# A helical minibinder against ribosome-binding factor A

The starting design is an 87-residue minibinder that rests mainly its second and third helices against bacterial ribosome-binding factor A. All structures and binding effects described here are computed, not measured.

Target sequence: MEGKRSEKVADLIRKEISEMFVKTIKDPRIGLVTITRVTVTGDCRSARIHFSVPGSVEERTRSMKGLDSARGYIRRELARRVNLRYTPEITFEFDPSIEYAIHIGEVLQSLQEEKEEKPDEN

Starting design: HYMPFTKRDILRIFRKVKNEHGPAAAHYYVLFMNDLLVLAEPAEDKEEFVKAFNALERKFRRYAERHPEYRKPTDLIVREGLRVINR

Co-folded model of the target and the binder:
């Protein structure tokens, strides 16, 4: 029960937060942030938001500070969008590993498995 | 669900961006595609997919305005992406 619920909550958070960073959040200190993964504790009280940015270590540090400063606002926006009885506390963690087509391939395969039983080709 | 990109398309563009603009630009492309796949997931037709694509283009072009080294990579990513969408 906890595993499936926390995975559904994590997926919902990932989708909603990704949309916020595309359409809603305009804070220049945050910069260009891409949400790569969300993990949620089994009790759904905490969510770890993994992100990546282009650019230097200095820009990464600035984005982290901007995200930390905006955490309360982002959690409040998330609460409006996901309609959960209790919105998890969120923390941000830089994801240094997102660089390759392997990651994109995994995301694309995940979408195909959720939509269709068989791949389009192969 | 409408998804005009295949794995082959995504990898081809990745290699092109990396070869023409280097590994940092290739990473930037991965960020673009990750956002696109999430943002466009609910799209049911080409028009909805293009709306998601355009919103994402605006986000990335705002960044490129402040980071000129990403201007040409963004042009390439958008041009190649639109070719896939419009074939």
């Amino acid at each position: 029960m906890e595993g499936k619920r926390s995975e559904k909550v994590a997926d919902l958070i990932r989708k909603e937060i990704s949309e916020m960073f595309v359409k809603t959040i305009k804070d220049p200190r945050i910069g260009l942030v891409t949400i790569t993964r969300v993990t949620v504790t089994g009790d759904c009280r905490s969510a770890r938001i993994h992100f990546s940015v282009p650019g230097s270590v200095e820009e990464r540090t600035r984005s982290m500070k901007g995200l930390d400063s905006a955490r309360g606002y982002i959690r409040r926006e998330l609460a409006r969008r996901v309609n959960l009885r209790y919105t998890p506390e969120i923390t941000f963690e830089f994801d240094p590993s997102i660089e390759y087509a392997i990651h994109i391939g995994e995301v694309l395969q995940s979408l195909q498995e959720e939509k269709e039983e068989k791949p389009d080709e192969n | 669900h409408y998804m005009p990109f295949t794995k082959r398309d995504i990898l081809r563009i990745f290699r092109k961006v990396k070869n023409e603009h280097g590994p940092a630009a290739a990473h930037y492309y991965v960020l673009f595609m990750n956002d696109l796949l999430v943002l466009a997931e609910p799209a049911e037709d080409k028009e909805e997919f293009v709306k998601a694509f355009n919103a994402l283009e605006r986000k990335f072009r705002r960044y490129a305005e402040r980071h000129p080294e990403y201007r040409k990579p963004t042009d390439l990513i958008v041009r190649e992406g639109l070719r896939v969408i419009n074939r």

On binder helix 2, L31 sits among target T34, V53, P54 and I98, D35 hydrogen-bonds to target T34, and E41 forms a salt bridge with target K15. From helix 3, binder K59, F60 and Y63 gather around target L32.

## The middle of helix 2 and the edge of helix 1

Round 1 tries L31F, and predicted affinity sinks far below that of the starting design, the first running best. The ring keeps leucine's contacts with target T34, V53 and P54, adds S52 and H103, and loses I98. The binder shifts, and its N34 and D35 lose their hydrogen bonds to the target, suggesting that the ring fits only at its neighbours' expense.

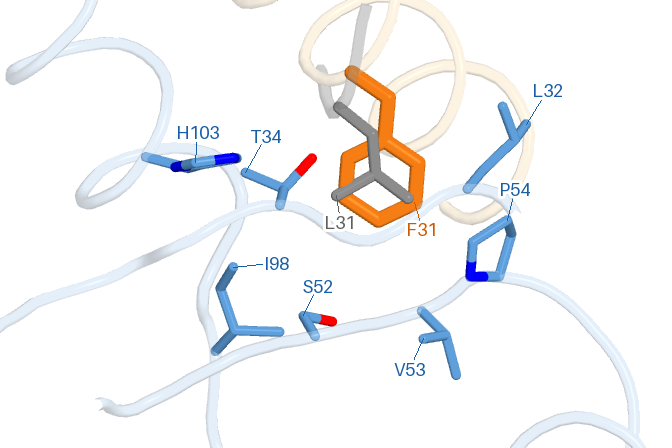
L31F near target T34, V53, P54 and I98, with the old side chain in gray, the new one in orange and target residues in blue. Dashes in these pictures mark polar contacts in a single prediction; the discussion ignores those that don't recur across predictions.

Round 2 pairs Y28F with L31F, and the modelled variant performs worse than the running best. Binder F28 holds target L32 but lets go of P54, while F31 keeps all of leucine's partners and adds target S52. Bulk at position 31 is again a plausible cause, though either substitution could contribute.

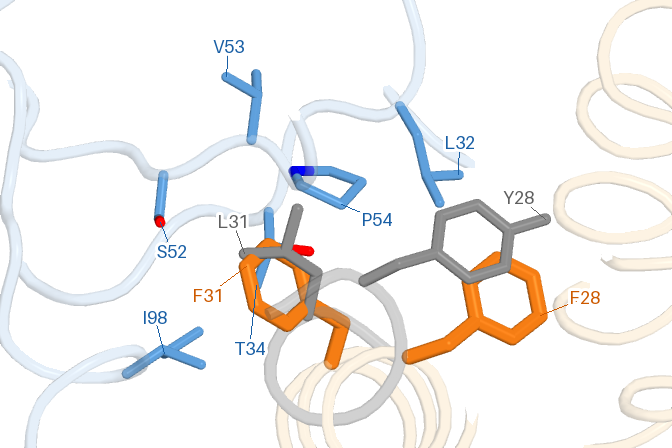
Y28F and L31F with target L32, T34, S52, V53, P54 and I98.

In round 3, incorporating R8D is not expected to alter affinity. The arginine on helix 1 only grazes target E121, and aspartate finds no lasting partner, so charge here seems to matter little.

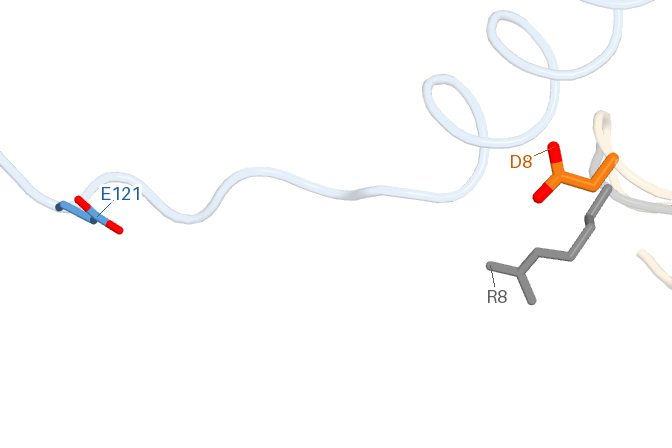
R8D with target E121.

Round 4 combines L31T and D35N, and the variant is predicted to bind about as well as the running best. The smaller T31 trades leucine's partners for target L32, and binder N35 gives up the hydrogen bond to target T34 to lie against V22. The pose shifts, and new contacts, including a hydrogen bond from binder K18 to target Q109, may offset the losses.

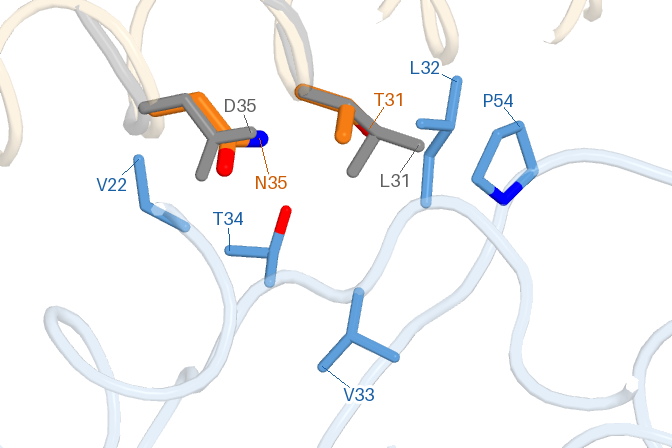
L31T and D35N near target V22, L32 and T34, with the old binder laid onto the new pose.

Round 5 assesses R8L with D35S, and computed binding is weaker than that of the running best. Binder L8 loses the faint contact with target E121, while the short S35 scarcely reaches target T34 and no longer bonds to it. Since position 8 tolerates aspartate, D35S is the likelier cause, perhaps because it lacks the compensation seen in round 4.

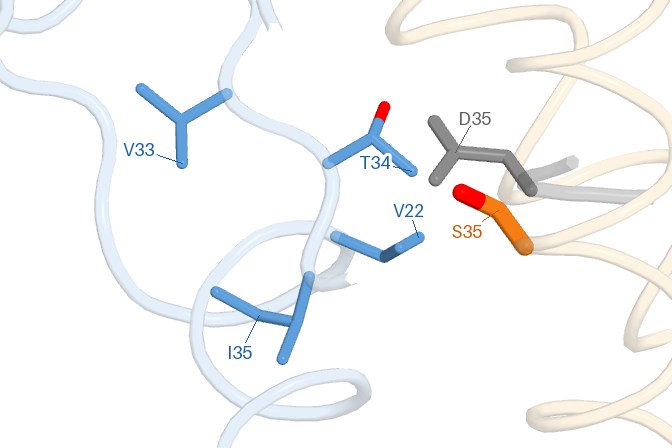
D35S with target V22, V33, T34 and I35.

## The margins of the interface

Round 6 introduces L11Q on helix 1, and predicted affinity stays level with the running best. Neither side chain holds on to the target, which may be why the change in polarity has little effect.

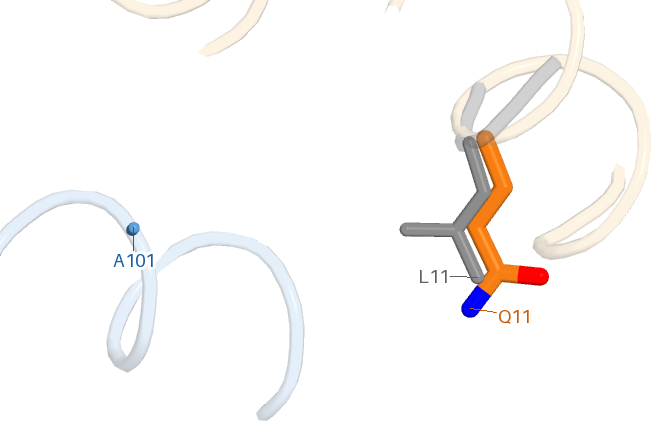
L11Q with target A101.

In round 7, the modelled V30F variant performs on par with the running best. Valine and phenylalanine both lean from helix 2 onto target I98, and the larger side chain finds no further steady partner.

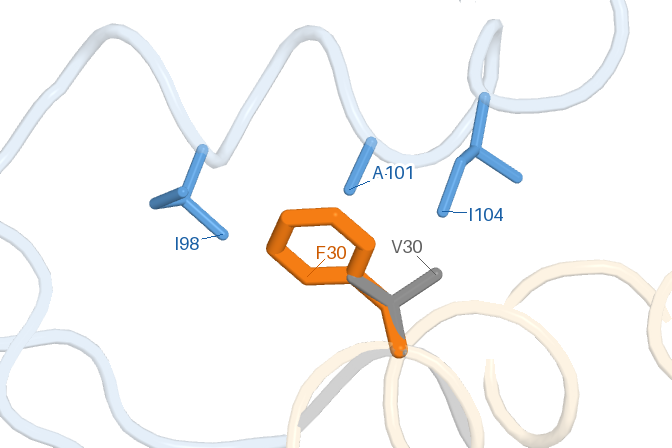
V30F near target I98, A101 and I104, with the old binder laid onto the new pose.

Round 8 incorporates Y70E, which is expected to leave affinity about the same. The tyrosine on helix 4 only brushes target P54 and G55, and glutamate makes no stable contact, although binder H67 gains a hydrogen bond to target E59. The starting design remains the running best.

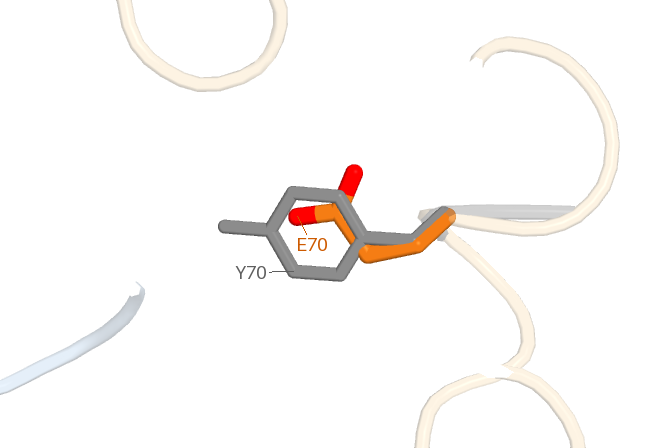
Y70E, with the old binder laid onto the new pose and no target residue close enough to draw.

## Where helices 2 and 3 meet the target

Round 9 joins E41R to F60E, and the variant is predicted to bind far less avidly than the running best. It cannot be placed reliably on the target, so only the old contacts offer clues. Arginine would face target K15 with a like charge in place of a salt bridge, and glutamate would set a charge against the nonpolar target L32. Either could be costly.

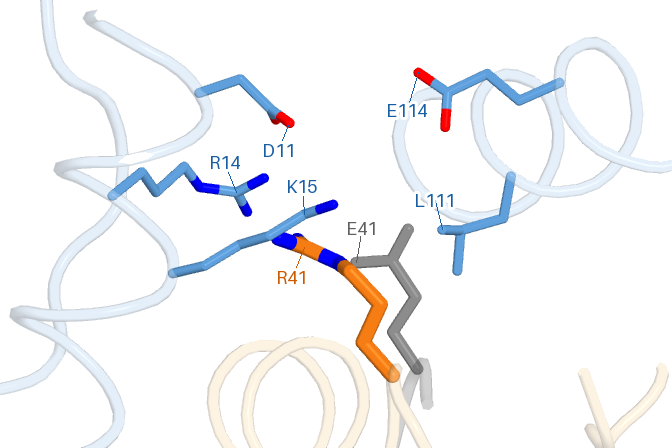
E41R near target D11, R14 and K15, with the variant laid onto the earlier design's pose.

Round 10 assesses L56V with F60Y, and computed binding is far stronger than that of the running best. Binder Y60 still rests on target L32, and its hydroxyl adds a hydrogen bond to target T34. Binder V56, like the leucine, hardly meets target V22, but binder D35 now lies against that residue, and L39 and A55 reach target K23. The helices may be seating more closely, though neither substitution can take the credit alone. Both are carried forward.

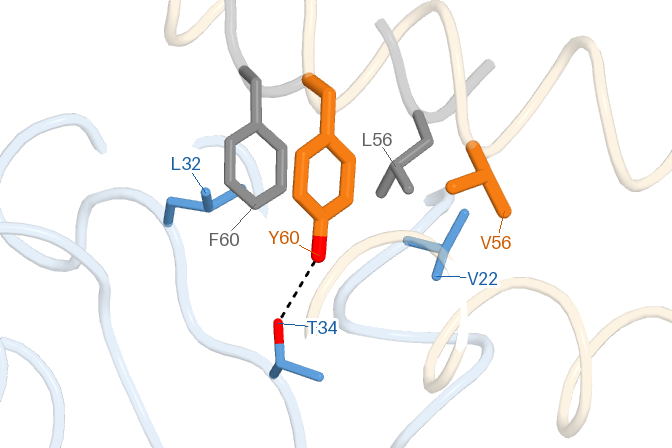
L56V and F60Y with target V22, L32 and T34.

Round 11 tries K59I, and predicted affinity falls far below the running best. The lysine lays its carbon chain along target F21, V22 and L32 while its amino group bonds to the backbone of target F21 and V33. Isoleucine keeps only the V22 contact, and the pose shifts. This site appears to need both reach and a hydrogen-bond donor.

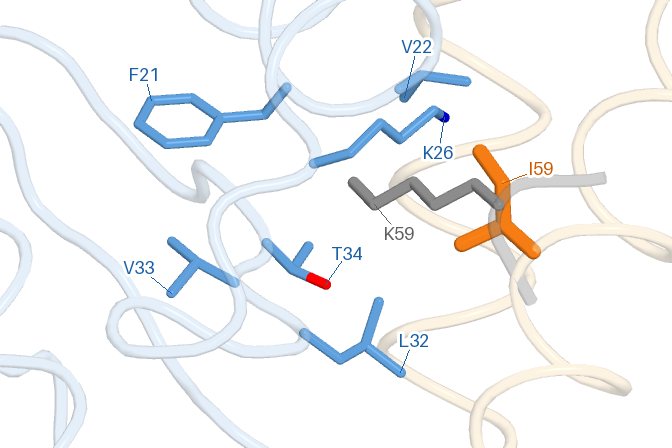
K59I with target F21, V22, L32 and V33.

In round 12, the modelled N34I variant performs better than the running best and replaces it. Isoleucine stays against target T34 but gives up asparagine's hydrogen bond to the backbone of target I35. Elsewhere, binder P23, H27 and L31 gain contacts with target E106, I102 and S52, respectively. Better packing along helix 2 may outweigh the lost bond, especially as a polar group pays to shed water on binding.

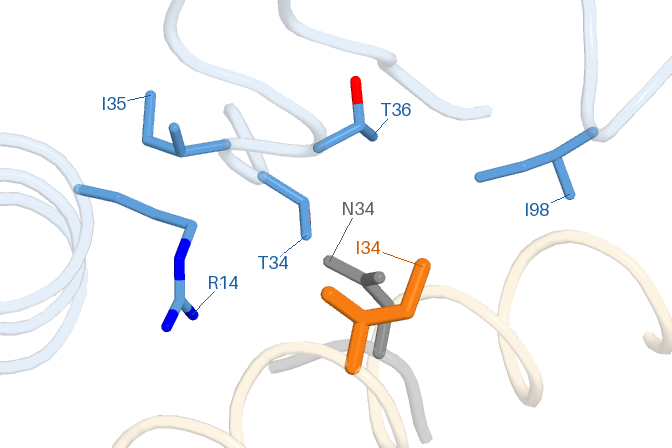
N34I with target R14, T34, I35, T36 and I98.

Round 13 incorporates E41S and R62K, with no appreciable change in affinity expected. Serine loses the salt bridge to target K15, while binder K62 stays clear of target K26, the like charge that the arginine lay against. These effects may cancel, or both may be small.

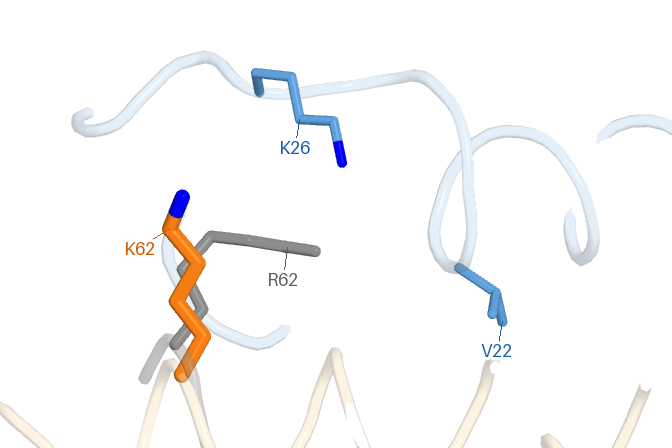
R62K with target V22 and K26.

Round 14 combines L37M and Y60F, and the variant is predicted to bind about as well as the running best. Binder position 37 has no steady partner either way. Binder F60 keeps target L32 but loses the hydrogen bond to target T34. That bond looks dispensable here, which cautions against crediting it with the gain in round 10.

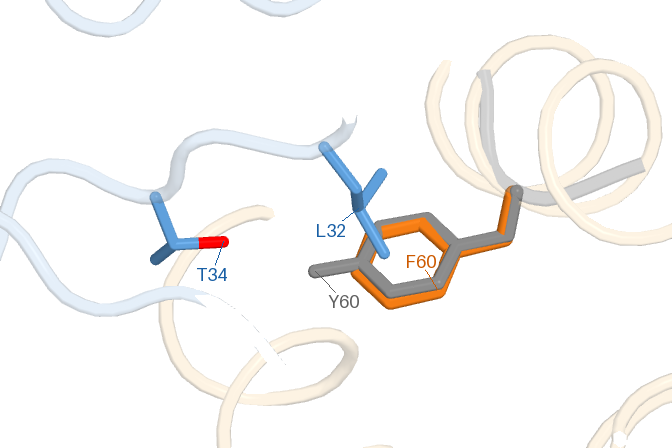
Y60F with target L32 and T34.

## The early turns of helix 2

Round 15 assesses H27L, and computed binding is on par with that of the running best. Leucine cannot make histidine's hydrogen bond to target S52, but it keeps target I98 and I102 and adds E99, apparently an even trade.

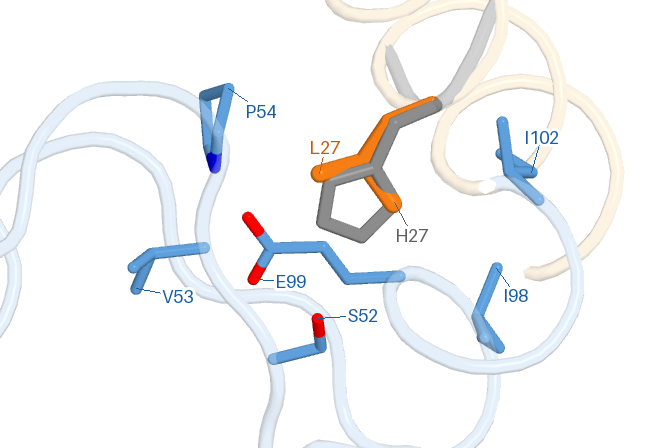
H27L with target S52, I98, E99 and I102.

Round 16 pairs Y28W with R62Q, and predicted affinity stays level with the running best. Tryptophan covers target L32 and P54 as tyrosine does, and the neutral glutamine only skims target K26. Neither a larger ring nor relief of the like charge shows a benefit in this pairing.

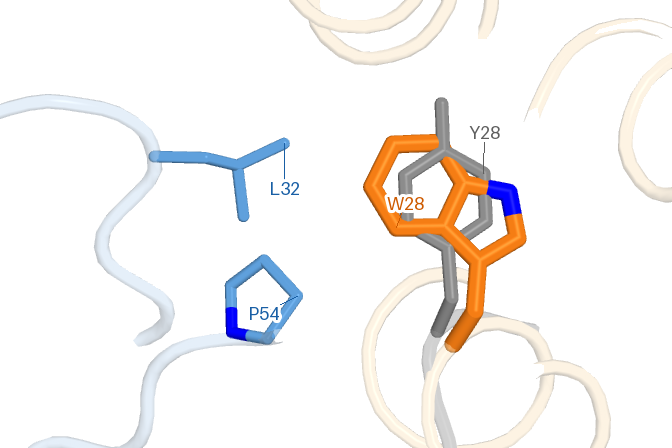
Y28W with target L32 and P54.

In round 17, the modelled L31Y variant performs worse than the running best. Tyrosine keeps leucine's partners, adds target I98 and E99, and hydrogen-bonds to target S52, E99 and the V53 backbone. Binder H27 meanwhile exchanges target S52 and I98 for bonds to E99 and E106. The contacts alone do not explain the decline, though crowding would fit the phenylalanine results too.

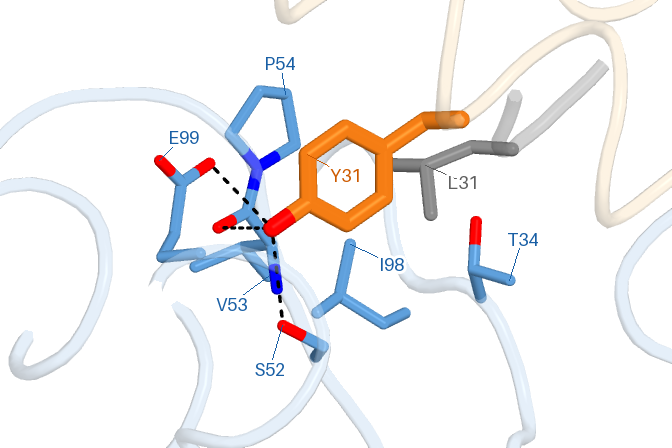
L31Y with target T34, S52, V53, P54, I98 and E99.

## The interface as a whole

The best design overall is that of round 12, carrying N34I, L56V and F60Y. It is predicted to bind far better than the start, and its interface is modelled with confidence.

Final design: HYMPFTKRDILRIFRKVKNEHGPAAAHYYVLFMIDLLVLAEPAEDKEEFVKAFNAVERKYRRYAERHPEYRKPTDLIVREGLRVINR

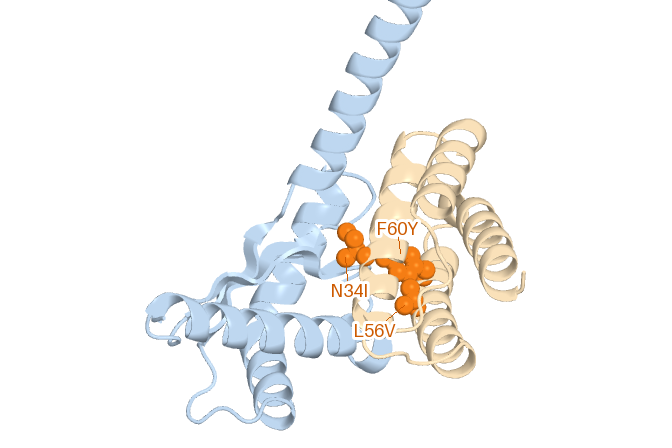
The final complex, with the target in pale blue, the binder in pale orange and the side chains of N34I, L56V and F60Y as orange spheres.

The predictions favor a binder whose second and third helices cover target V22, L32, T34 and P54. On helix 3, they favor lysine at 59 to reach the target backbone, and valine at 56 together with an aromatic residue at 60. On helix 2, they favor leucine over an aromatic ring at 31 and nonpolar isoleucine over asparagine at 34, with aspartate at 35 bonding to target T34. Threonine at 31 with asparagine at 35 is tolerated in a shifted pose.

Binder positions 8, 11, 27, 30, 37, 62 and 70 appear more permissive, and 28 accepts tryptophan. The predictions argue against large rings at 31, isoleucine at 59, probably serine at 35, and the pairing of arginine at 41 with glutamate at 60. Extra hydrogen bonds alone are a poor guide to predicted affinity on this surface.